Engineer: How does a nanobody grip a surface where greasy side chains lie among charges, amides and exposed backbone? That is the problem at this site on a molluscan mitochondrial glutaredoxin-2.

The target sequence is: MGGQPSVLDKPEASFIKAAVAENCVVVFSKTSCPYCHSTKKLFQDLGVQPQVYELNQRSDGEAIQDVLSEMTGARTVPRVFVNGQCIGGNSDTQSLHKSGKLLQLIQQCSN

The starting nanobody is: QVQLVESGGGLVQAGGSLRLSCAASGFTLEFFYIAWFRRAPGKEREFVAAIEGYKGRTYYTDSVKGRFTISRDHAKNTVSLQMNSLRPEDTAVYYCARQEIPTLGDGPEDYAYWGQGTRVTVSA

Predicted starting complex, target first:
């Protein structure tokens, strides 16, 4: 613990923070993942183009996924962010949509 | 594993101050709402204050505005509640919680992870 660098000091943390800061909807994804497809389709059906990072197509993909796990408490994909906040995975995103709250969060991005 | 641990409660006279702390582990603060709730004797948990993960916007129930300040320290991975001008009606067990679905919800059902609570007693 005392000899380990903070997760916040890793370049992957800076990348994730910048991606989340610059885009209303961010989905960390893998191209072969059915839940990732479902999440992307949901946003597309809402008329929203998410910023998608396909971790299995990046040389730093495993490192990004490790840092996502440390920052959010879960390593699974999809890992979804709206308006600067982690909303979870596919099931969380679908639930937020069903309650009408997902669109409300998206609309806050223009504030 | 996600955990929250509160500290800093105690006995204080009306008009006094206390600072509560919530130590988070298993996640980092910048992407999550963290809120303080309180439960007075014989009552349900009620929302006190929250801090938004990304932009750090703060929210307060009306009865504490101007007296309580929520803040965070990313280096310590802690969220704090500075409570000034305390009144006997502030007497409660105070809980730190992380939101399950990051909405502007003020109900306890919107929060998945809870600390054990820290007791604040304000005497007349």
């Amino acid at each position: 613990m005392g000899g380990q660098p903070s997760v916040l000091d890793k370049p992957e943390a800076s990348f994730i923070k910048a991606a989340v800061a610059e885009n209303c909807v961010v989905v960390f994804s893998k191209t072969s993942c059915p839940y990732c497809h479902s999440t992307k389709k949901l946003f597309q059906d809402l008329g929203v183009q998410p910023q998608v990072y396909e971790l299995n197509q990046r040389s730093d993909g495993e490192a990004i996924q490790d840092v996502l796990s440390e920052m959010t408490g879960a390593r699974t994909v999809p890992r979804v962010f709206v308006n600067g906040q982690c909303i979870g995975g596919n099931s969380d995103t679908q639930s937020l949509h069903k309650s009408g709250k997902l669109l409300q969060l998206i609309q806050q991005c223009s504030n | 594993q996600v955990q929250l641990v509160e500290s800093g409660g105690g006995l204080v006279q009306a008009g006094g101050s206390l600072r509560l702390s919530c130590a988070a582990s298993g996640f980092t603060l910048e992407f999550f709402y963290i809120a303080w709730f309180r439960r007075a004797p014989g009552k349900e948990r009620e929302f006190v204050a929250a801090i938004e993960g990304y932009k750090g916007r703060t929210y307060y129930t009306d009865s504490v505005k101007g007296r309580f300040t929520i803040s965070r320290d990313h280096a310590k991975n802690t969220v704090s509640l500075q409570m000034n001008s305390l009144r006997p009606e502030d007497t409660a067990v105070y809980y730190c919680a992380r939101q399950e679905i990051p909405t502007l919800g003020d109900g306890p059902e919107d929060y998945a992870y809870w600390g054990q609570g820290t007791r604040v007693t304000v005497s007349a």

Analyst: The structures and binding outcomes here are all computed, so treat them as plausible estimates rather than measurements. Numbering runs sequentially along each chain, without an antibody scheme.

In the binder's CDR1, T28 lies against target L8 and M71, while F31 meets target I16, V20, M71, F81 and C86. In CDR2, Y54 rests on target A21 and G84. CDR3 reaches target Q85, I87, L96 and K101. This design is our initial running best.

Engineer: What does P to N at position 102 do?

Analyst: Predicted binding is reduced. In CDR3, P102 sits against target Q85 and I87, whereas N keeps only Q85. A polar amide probably makes a poorer partner for that isoleucine than the nonpolar ring, which may also steady the loop. P stays.

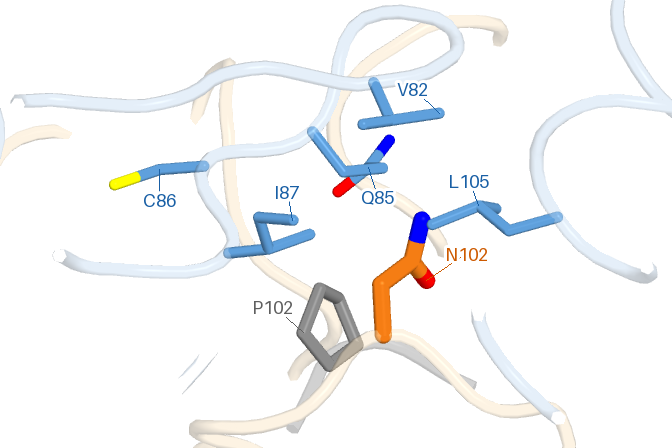
P to N at position 102, with the old side chain gray, the new one orange, and target residues including Q85 and I87 blue. Dashes in these pictures mark polar contacts in a single prediction; the text goes by what most predictions agree on, which may be fewer bonds.

Engineer: And T to I at position 103?

Analyst: Predicted binding is essentially unchanged. This CDR3 residue still touches target K101 and now reaches target L105 too. The added hydrophobic contact brings no clear benefit, so the running best keeps T.

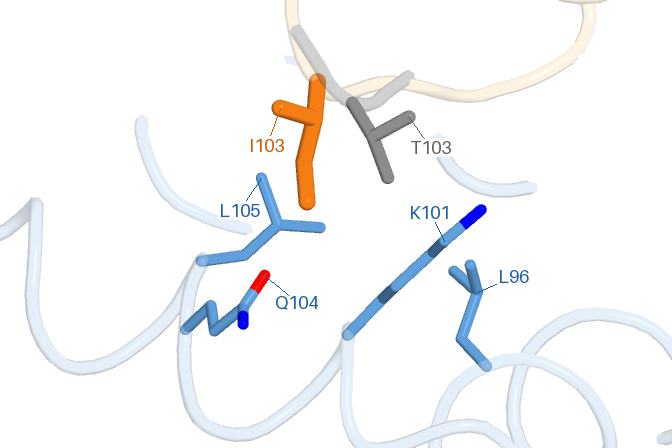
T to I at position 103, beside target L96, K101, Q104 and L105.

Engineer: In CDR1, what about T to V at position 28?

Analyst: That leaves predicted binding about the same. V keeps the packing and backbone hydrogen bond with target M71 but loses target L8, and binder F31 stops packing against target C86. The threonine hydroxyl seems dispensable, though the change is not carried forward.

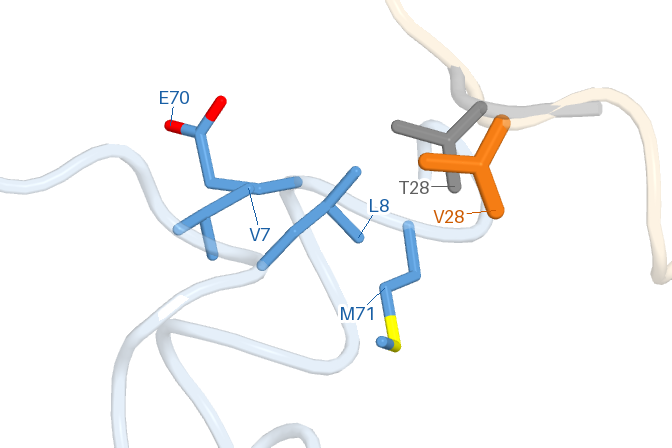
T to V at position 28, near target L8 and M71.

Engineer: How does Y to F at position 33 fare?

Analyst: Predicted binding is effectively unchanged, and Y stays. Either ring at this CDR1 position leans on target Q85, suggesting that the hydroxyl adds little. Binder P102 also gains contact with target L96, without evident benefit.

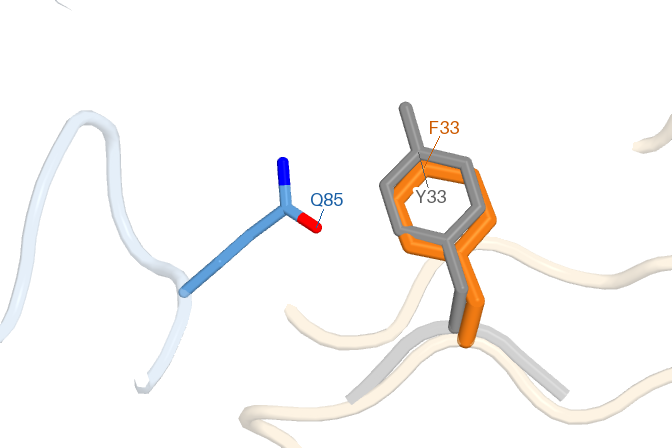
Y to F at position 33, beside target Q85.

Engineer: What happens with F to Y at position 31?

Analyst: This variant has reduced predicted binding. F31 sits among the target's nonpolar I16, V20, M71 and F81, with a backbone hydrogen bond to target C86. The variant cannot be placed reliably, so its contacts are unknown. One inference is that a hydroxyl is hard to accommodate in such greasy surroundings. F stays.

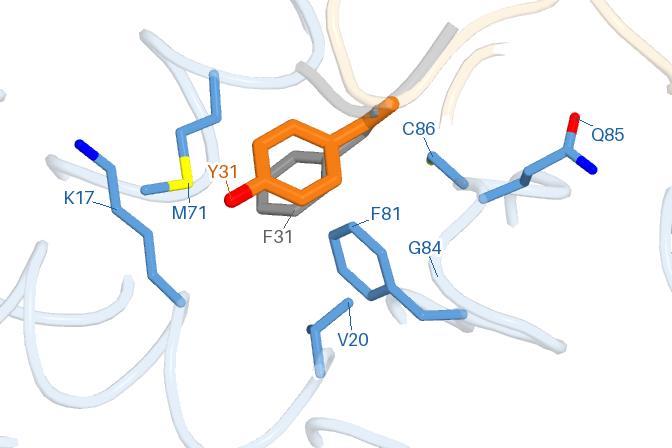
F to Y at position 31, with target V20, M71, F81 and C86.

Engineer: And T to P at position 28?

Analyst: Predicted binding is greatly reduced, and no dependable pose emerges. T28 makes a backbone hydrogen bond with target M71. Proline lacks a backbone NH and restricts the chain's shape, so it may disrupt that pairing or the loop around it. The running best stands.

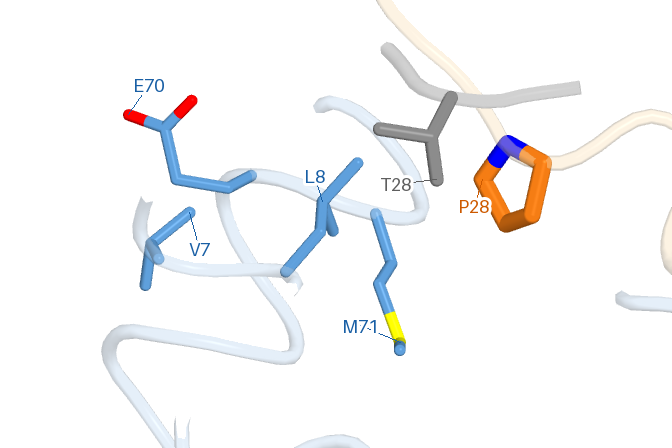
T to P at position 28, near target L8, E70 and M71.

Engineer: What comes of I to V at position 101?

Analyst: Predicted binding holds about level. The smaller CDR3 side chain keeps target L96 and adds target D92. Binder Y54 and R57 gain hydrogen bonds to the target backbone at A21 and N111 respectively, while binder F27 leaves target T72. These shifts give no net advantage, so I is retained.

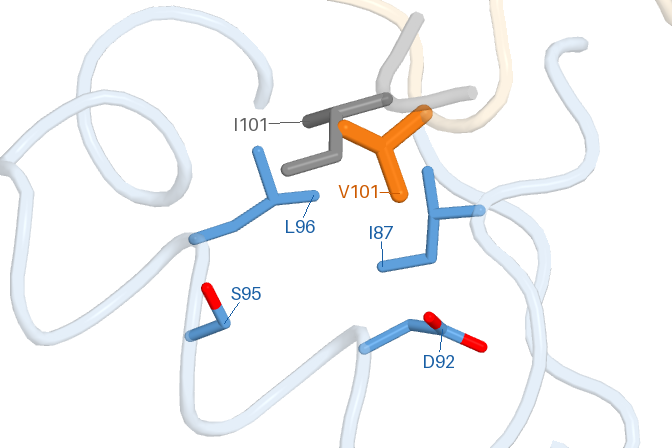
I to V at position 101, among target I87, D92, S95 and L96.

Engineer: Suppose G to S at position 26 comes with L to V at position 29?

Analyst: Predicted binding is improved, making this variant the running best. Local contacts do not explain it: in CDR1, position 26 only grazes target E70, T72 and G73 either way, and position 29 has no consistent target partner.

Elsewhere, binder Y54 gains a backbone hydrogen bond with target G84, and binder K55 packs against and hydrogen bonds to target N83. Binder F27 loses target T72, and binder F31 loses packing with target I16 and C86. The loops may settle differently, but neither change can be credited alone.

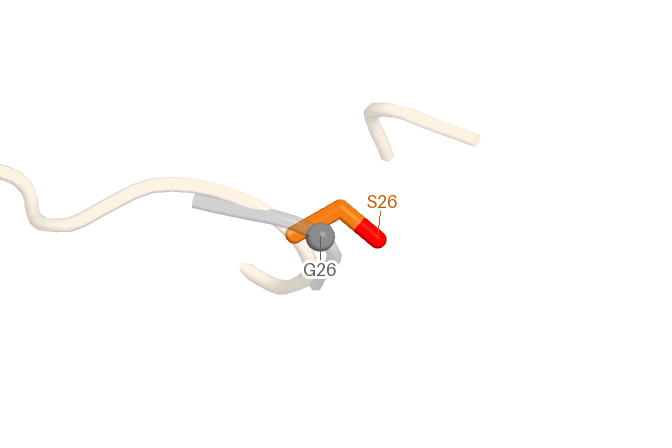
G to S at position 26, with no target residue near enough to be drawn.

Engineer: On that background, what does T to I at position 28 give?

Analyst: It gives improved predicted binding and is carried forward. I28 keeps the packing and backbone pairing with target M71, giving up target L8 and threonine's additional hydrogen bond to the M71 backbone. Binder F31 regains target I16. A larger nonpolar side chain may suit the methionine and help seat CDR1. The smaller V was neutral, although on an earlier background.

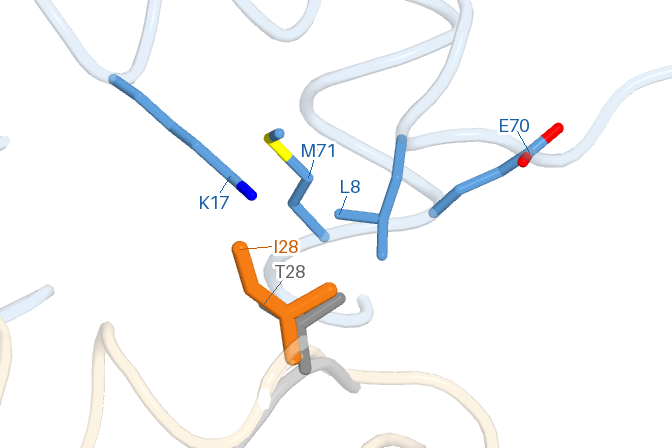
T to I at position 28, with target L8, K17, E70 and M71.

Engineer: How about I to L at position 28 together with R to S at position 57?

Analyst: The pair shows reduced predicted binding and is dropped. L28 keeps the interactions with target M71 and adds target L8. In CDR2, however, the short S57 loses the packing and hydrogen bond that R made with target N111.

Binder F31 also loses target I16 and K17, and binder Y54 loses its backbone bond to target G84. New contacts from binder G53 to target Q85 and binder Y54 to target N83 apparently do not compensate. Either change, or both, could be responsible.

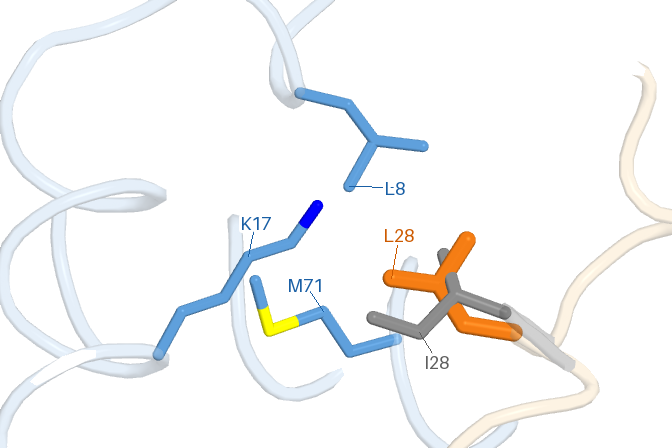
I to L at position 28, near target L8, K17 and M71.

Engineer: What follows from L to E at position 104?

Analyst: Predicted binding is about unchanged. In CDR3, L104 lies along target K101, Q104 and L105, while E keeps only the lysine and forms a salt bridge with it. Other contacts shift too: binder Y54 loses its backbone bond to target G84, binder G53 gains one to target Q85, and binder E100 approaches the like-charged target D92. The gains and losses may simply cancel. L stays.

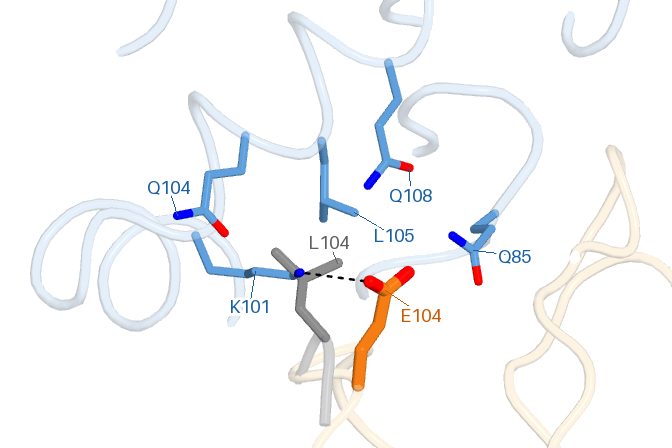
L to E at position 104, beside target K101, Q104 and L105.

Engineer: And T to S at position 103?

Analyst: Predicted binding is reduced. In the running best, T103 hydrogen bonds through its backbone to target K101. S hardly reaches that lysine, binder L104 loses it as well, and binder F31 loses target K17. Since I was tolerated here earlier, a side chain branched near the backbone may help hold the loop. T is kept.

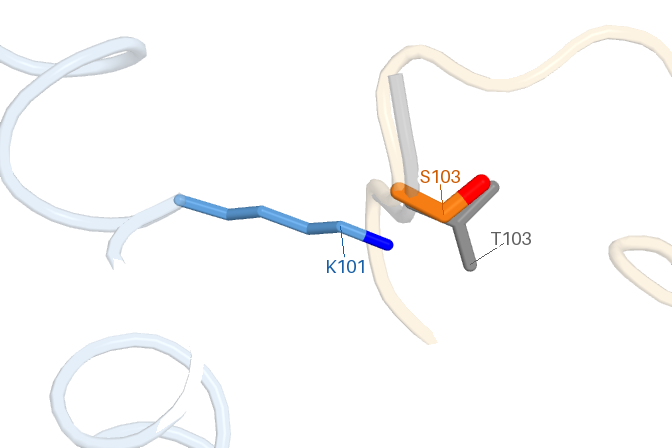
T to S at position 103, beside target K101.

Engineer: What does P to Y at position 102 do?

Analyst: It leaves predicted binding sharply reduced. P102 now touches target Q85, I87 and L105, and Y loses I87 despite its size. Binder K55 also loses packing with target N83. Both N and Y forfeit the isoleucine, which suggests that proline's compact shape or backbone constraint suits this strand. P remains.

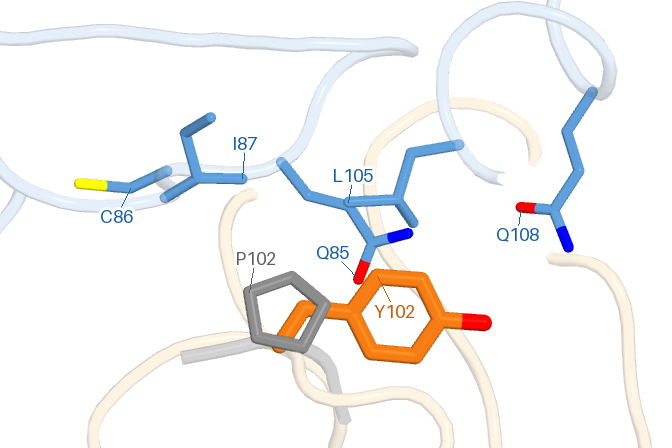
P to Y at position 102, with target Q85, I87 and L105.

Engineer: In CDR2, how does G to R at position 53 turn out?

Analyst: Predicted binding is greatly reduced, so G stays. G53 only brushes target G84 and Q85, and the variant has no trustworthy pose to inspect. Arginine may lack room so near the target backbone, or the loop may need glycine's flexibility.

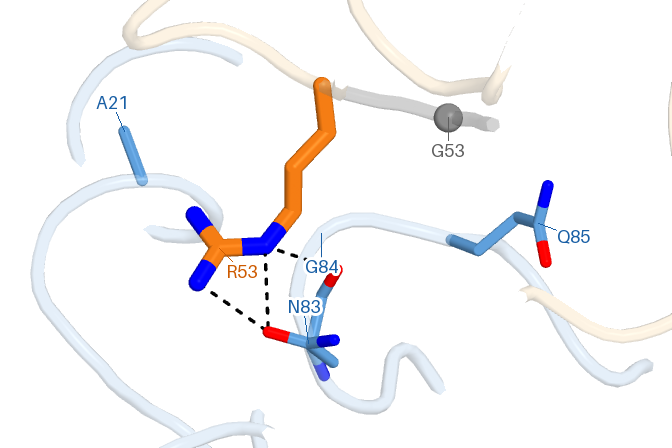
G to R at position 53, near target A21, N83, G84 and Q85.

Engineer: What about F to Y at position 31 on the current running best?

Analyst: Here predicted binding is strongly reduced. Y keeps target M71 and F81 and the backbone bond to C86, but loses target I16, K17 and V20. The salt bridge from binder E30 to target K17 goes too, as does binder Y54's backbone bond to target G84. The hydroxyl plausibly shifts the ring away from that target helix. F is retained.

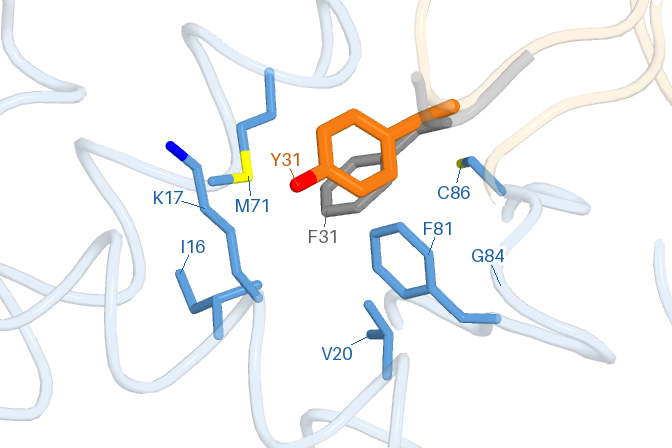
F to Y at position 31, among target I16, K17, V20, M71 and F81.

Engineer: And F to Y at position 31 combined with P to W at position 102?

Analyst: Predicted binding is greatly reduced, and neither change is kept. The original residues cover nonpolar patches around target F81 and I87, but the variant has no reliable placement. Y31 is unfavorable alone, so the effect of the bulky W cannot be separated out.

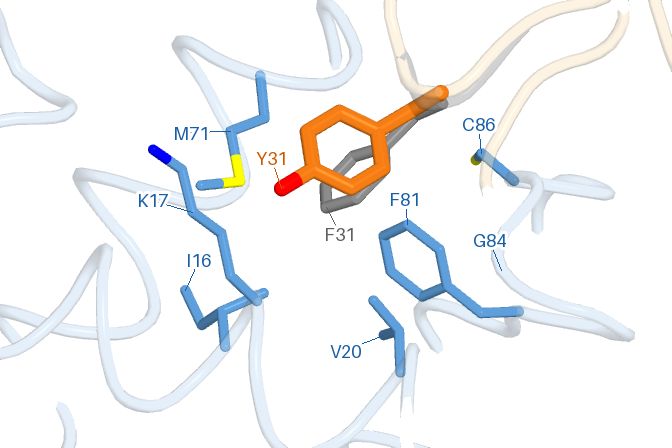
F to Y at position 31 in the paired variant, with target V20, M71 and F81.

Engineer: What happens with I to L at position 101 plus T to Q at position 103?

Analyst: This variant has much reduced predicted binding and is set aside. L still touches target D92 and L96. Q packs against and hydrogen bonds to target K101, replacing threonine's backbone bond. Meanwhile, binder F31, P102 and L104 lose target K17, Q85 and K101 respectively. Both changes remove branching near the backbone, which might reshape CDR3, but their separate effects are unknown.

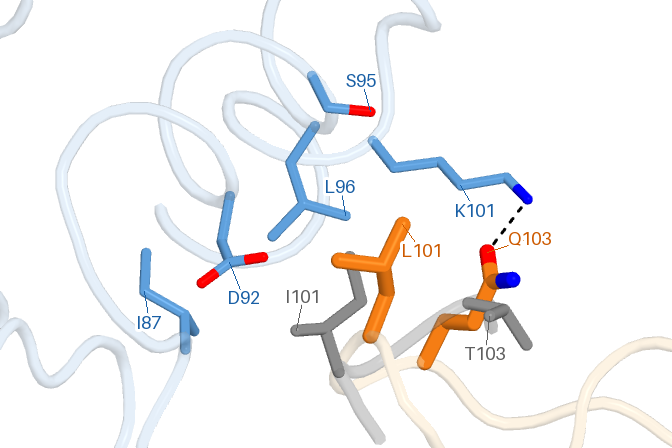
I to L at position 101 and T to Q at position 103, with target D92, L96 and K101.

Engineer: What does Y to I at position 54 do?

Analyst: Predicted binding is improved, and this becomes the running best. In CDR2, I54 keeps target A21 and G84, including the backbone bond, and adds target K17 and V20. Binder K55 loses its packing with target N83. The branched aliphatic side chain probably fits the valine and the lysine's hydrocarbon stem better than a flat ring does.

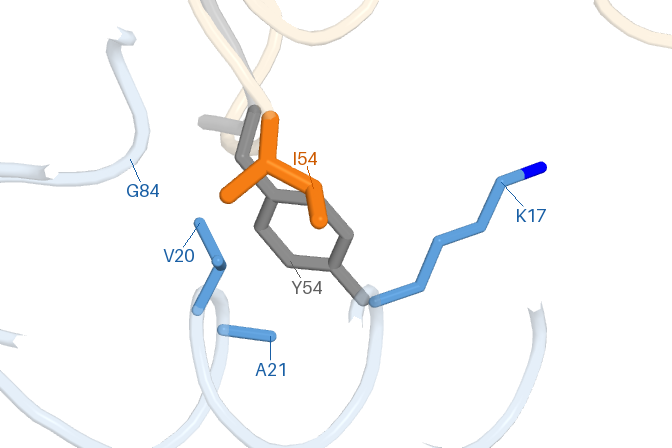
Y to I at position 54, beside target K17, V20, A21 and G84.

Engineer: Which design is best overall?

Analyst: The one combining G to S at position 26, T to I at position 28, L to V at position 29 and Y to I at position 54. Its predicted binding is greatly improved over the start, and its interface is modelled with confidence.

Its sequence is: QVQLVESGGGLVQAGGSLRLSCAASSFIVEFFYIAWFRRAPGKEREFVAAIEGIKGRTYYTDSVKGRFTISRDHAKNTVSLQMNSLRPEDTAVYYCARQEIPTLGDGPEDYAYWGQGTRVTVSA

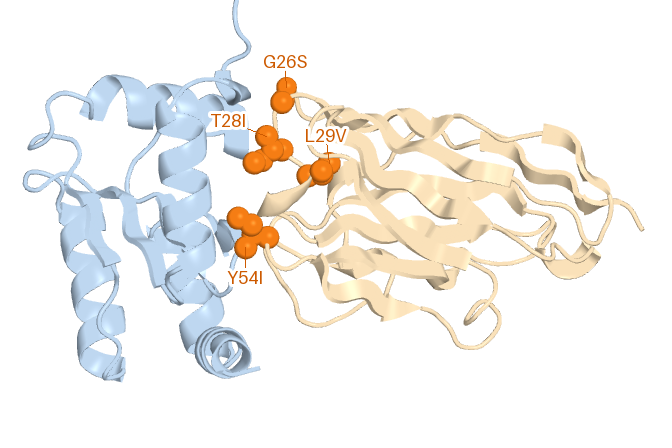
The whole final complex, with the target pale blue, the binder pale orange and side chains that differ from the start as orange spheres.

Engineer: So what does this target want from a binder?

Analyst: The predictions favor closely fitting nonpolar side chains supported by backbone hydrogen bonds. Binder I28, F31 and I54 cover the surface around target V20, M71 and F81 while pairing with the target backbone at M71, C86 and G84. Around them, binder E30, K55 and R57 make polar contacts with target K17, N83 and N111. Binder S26 and V29 are supported only as a pair.

In CDR3, the predictions favor proline at 102 against target I87 and are consistent with side chains branched near the backbone on either side: I or V at 101, T or I at 103. Binder position 104 accepts L or E.

They argue against a hydroxyl on the ring at binder position 31, proline at 28, arginine at 53, N or Y at 102, and serine at 103. An added contact or salt bridge alone is no assurance of improved predicted binding.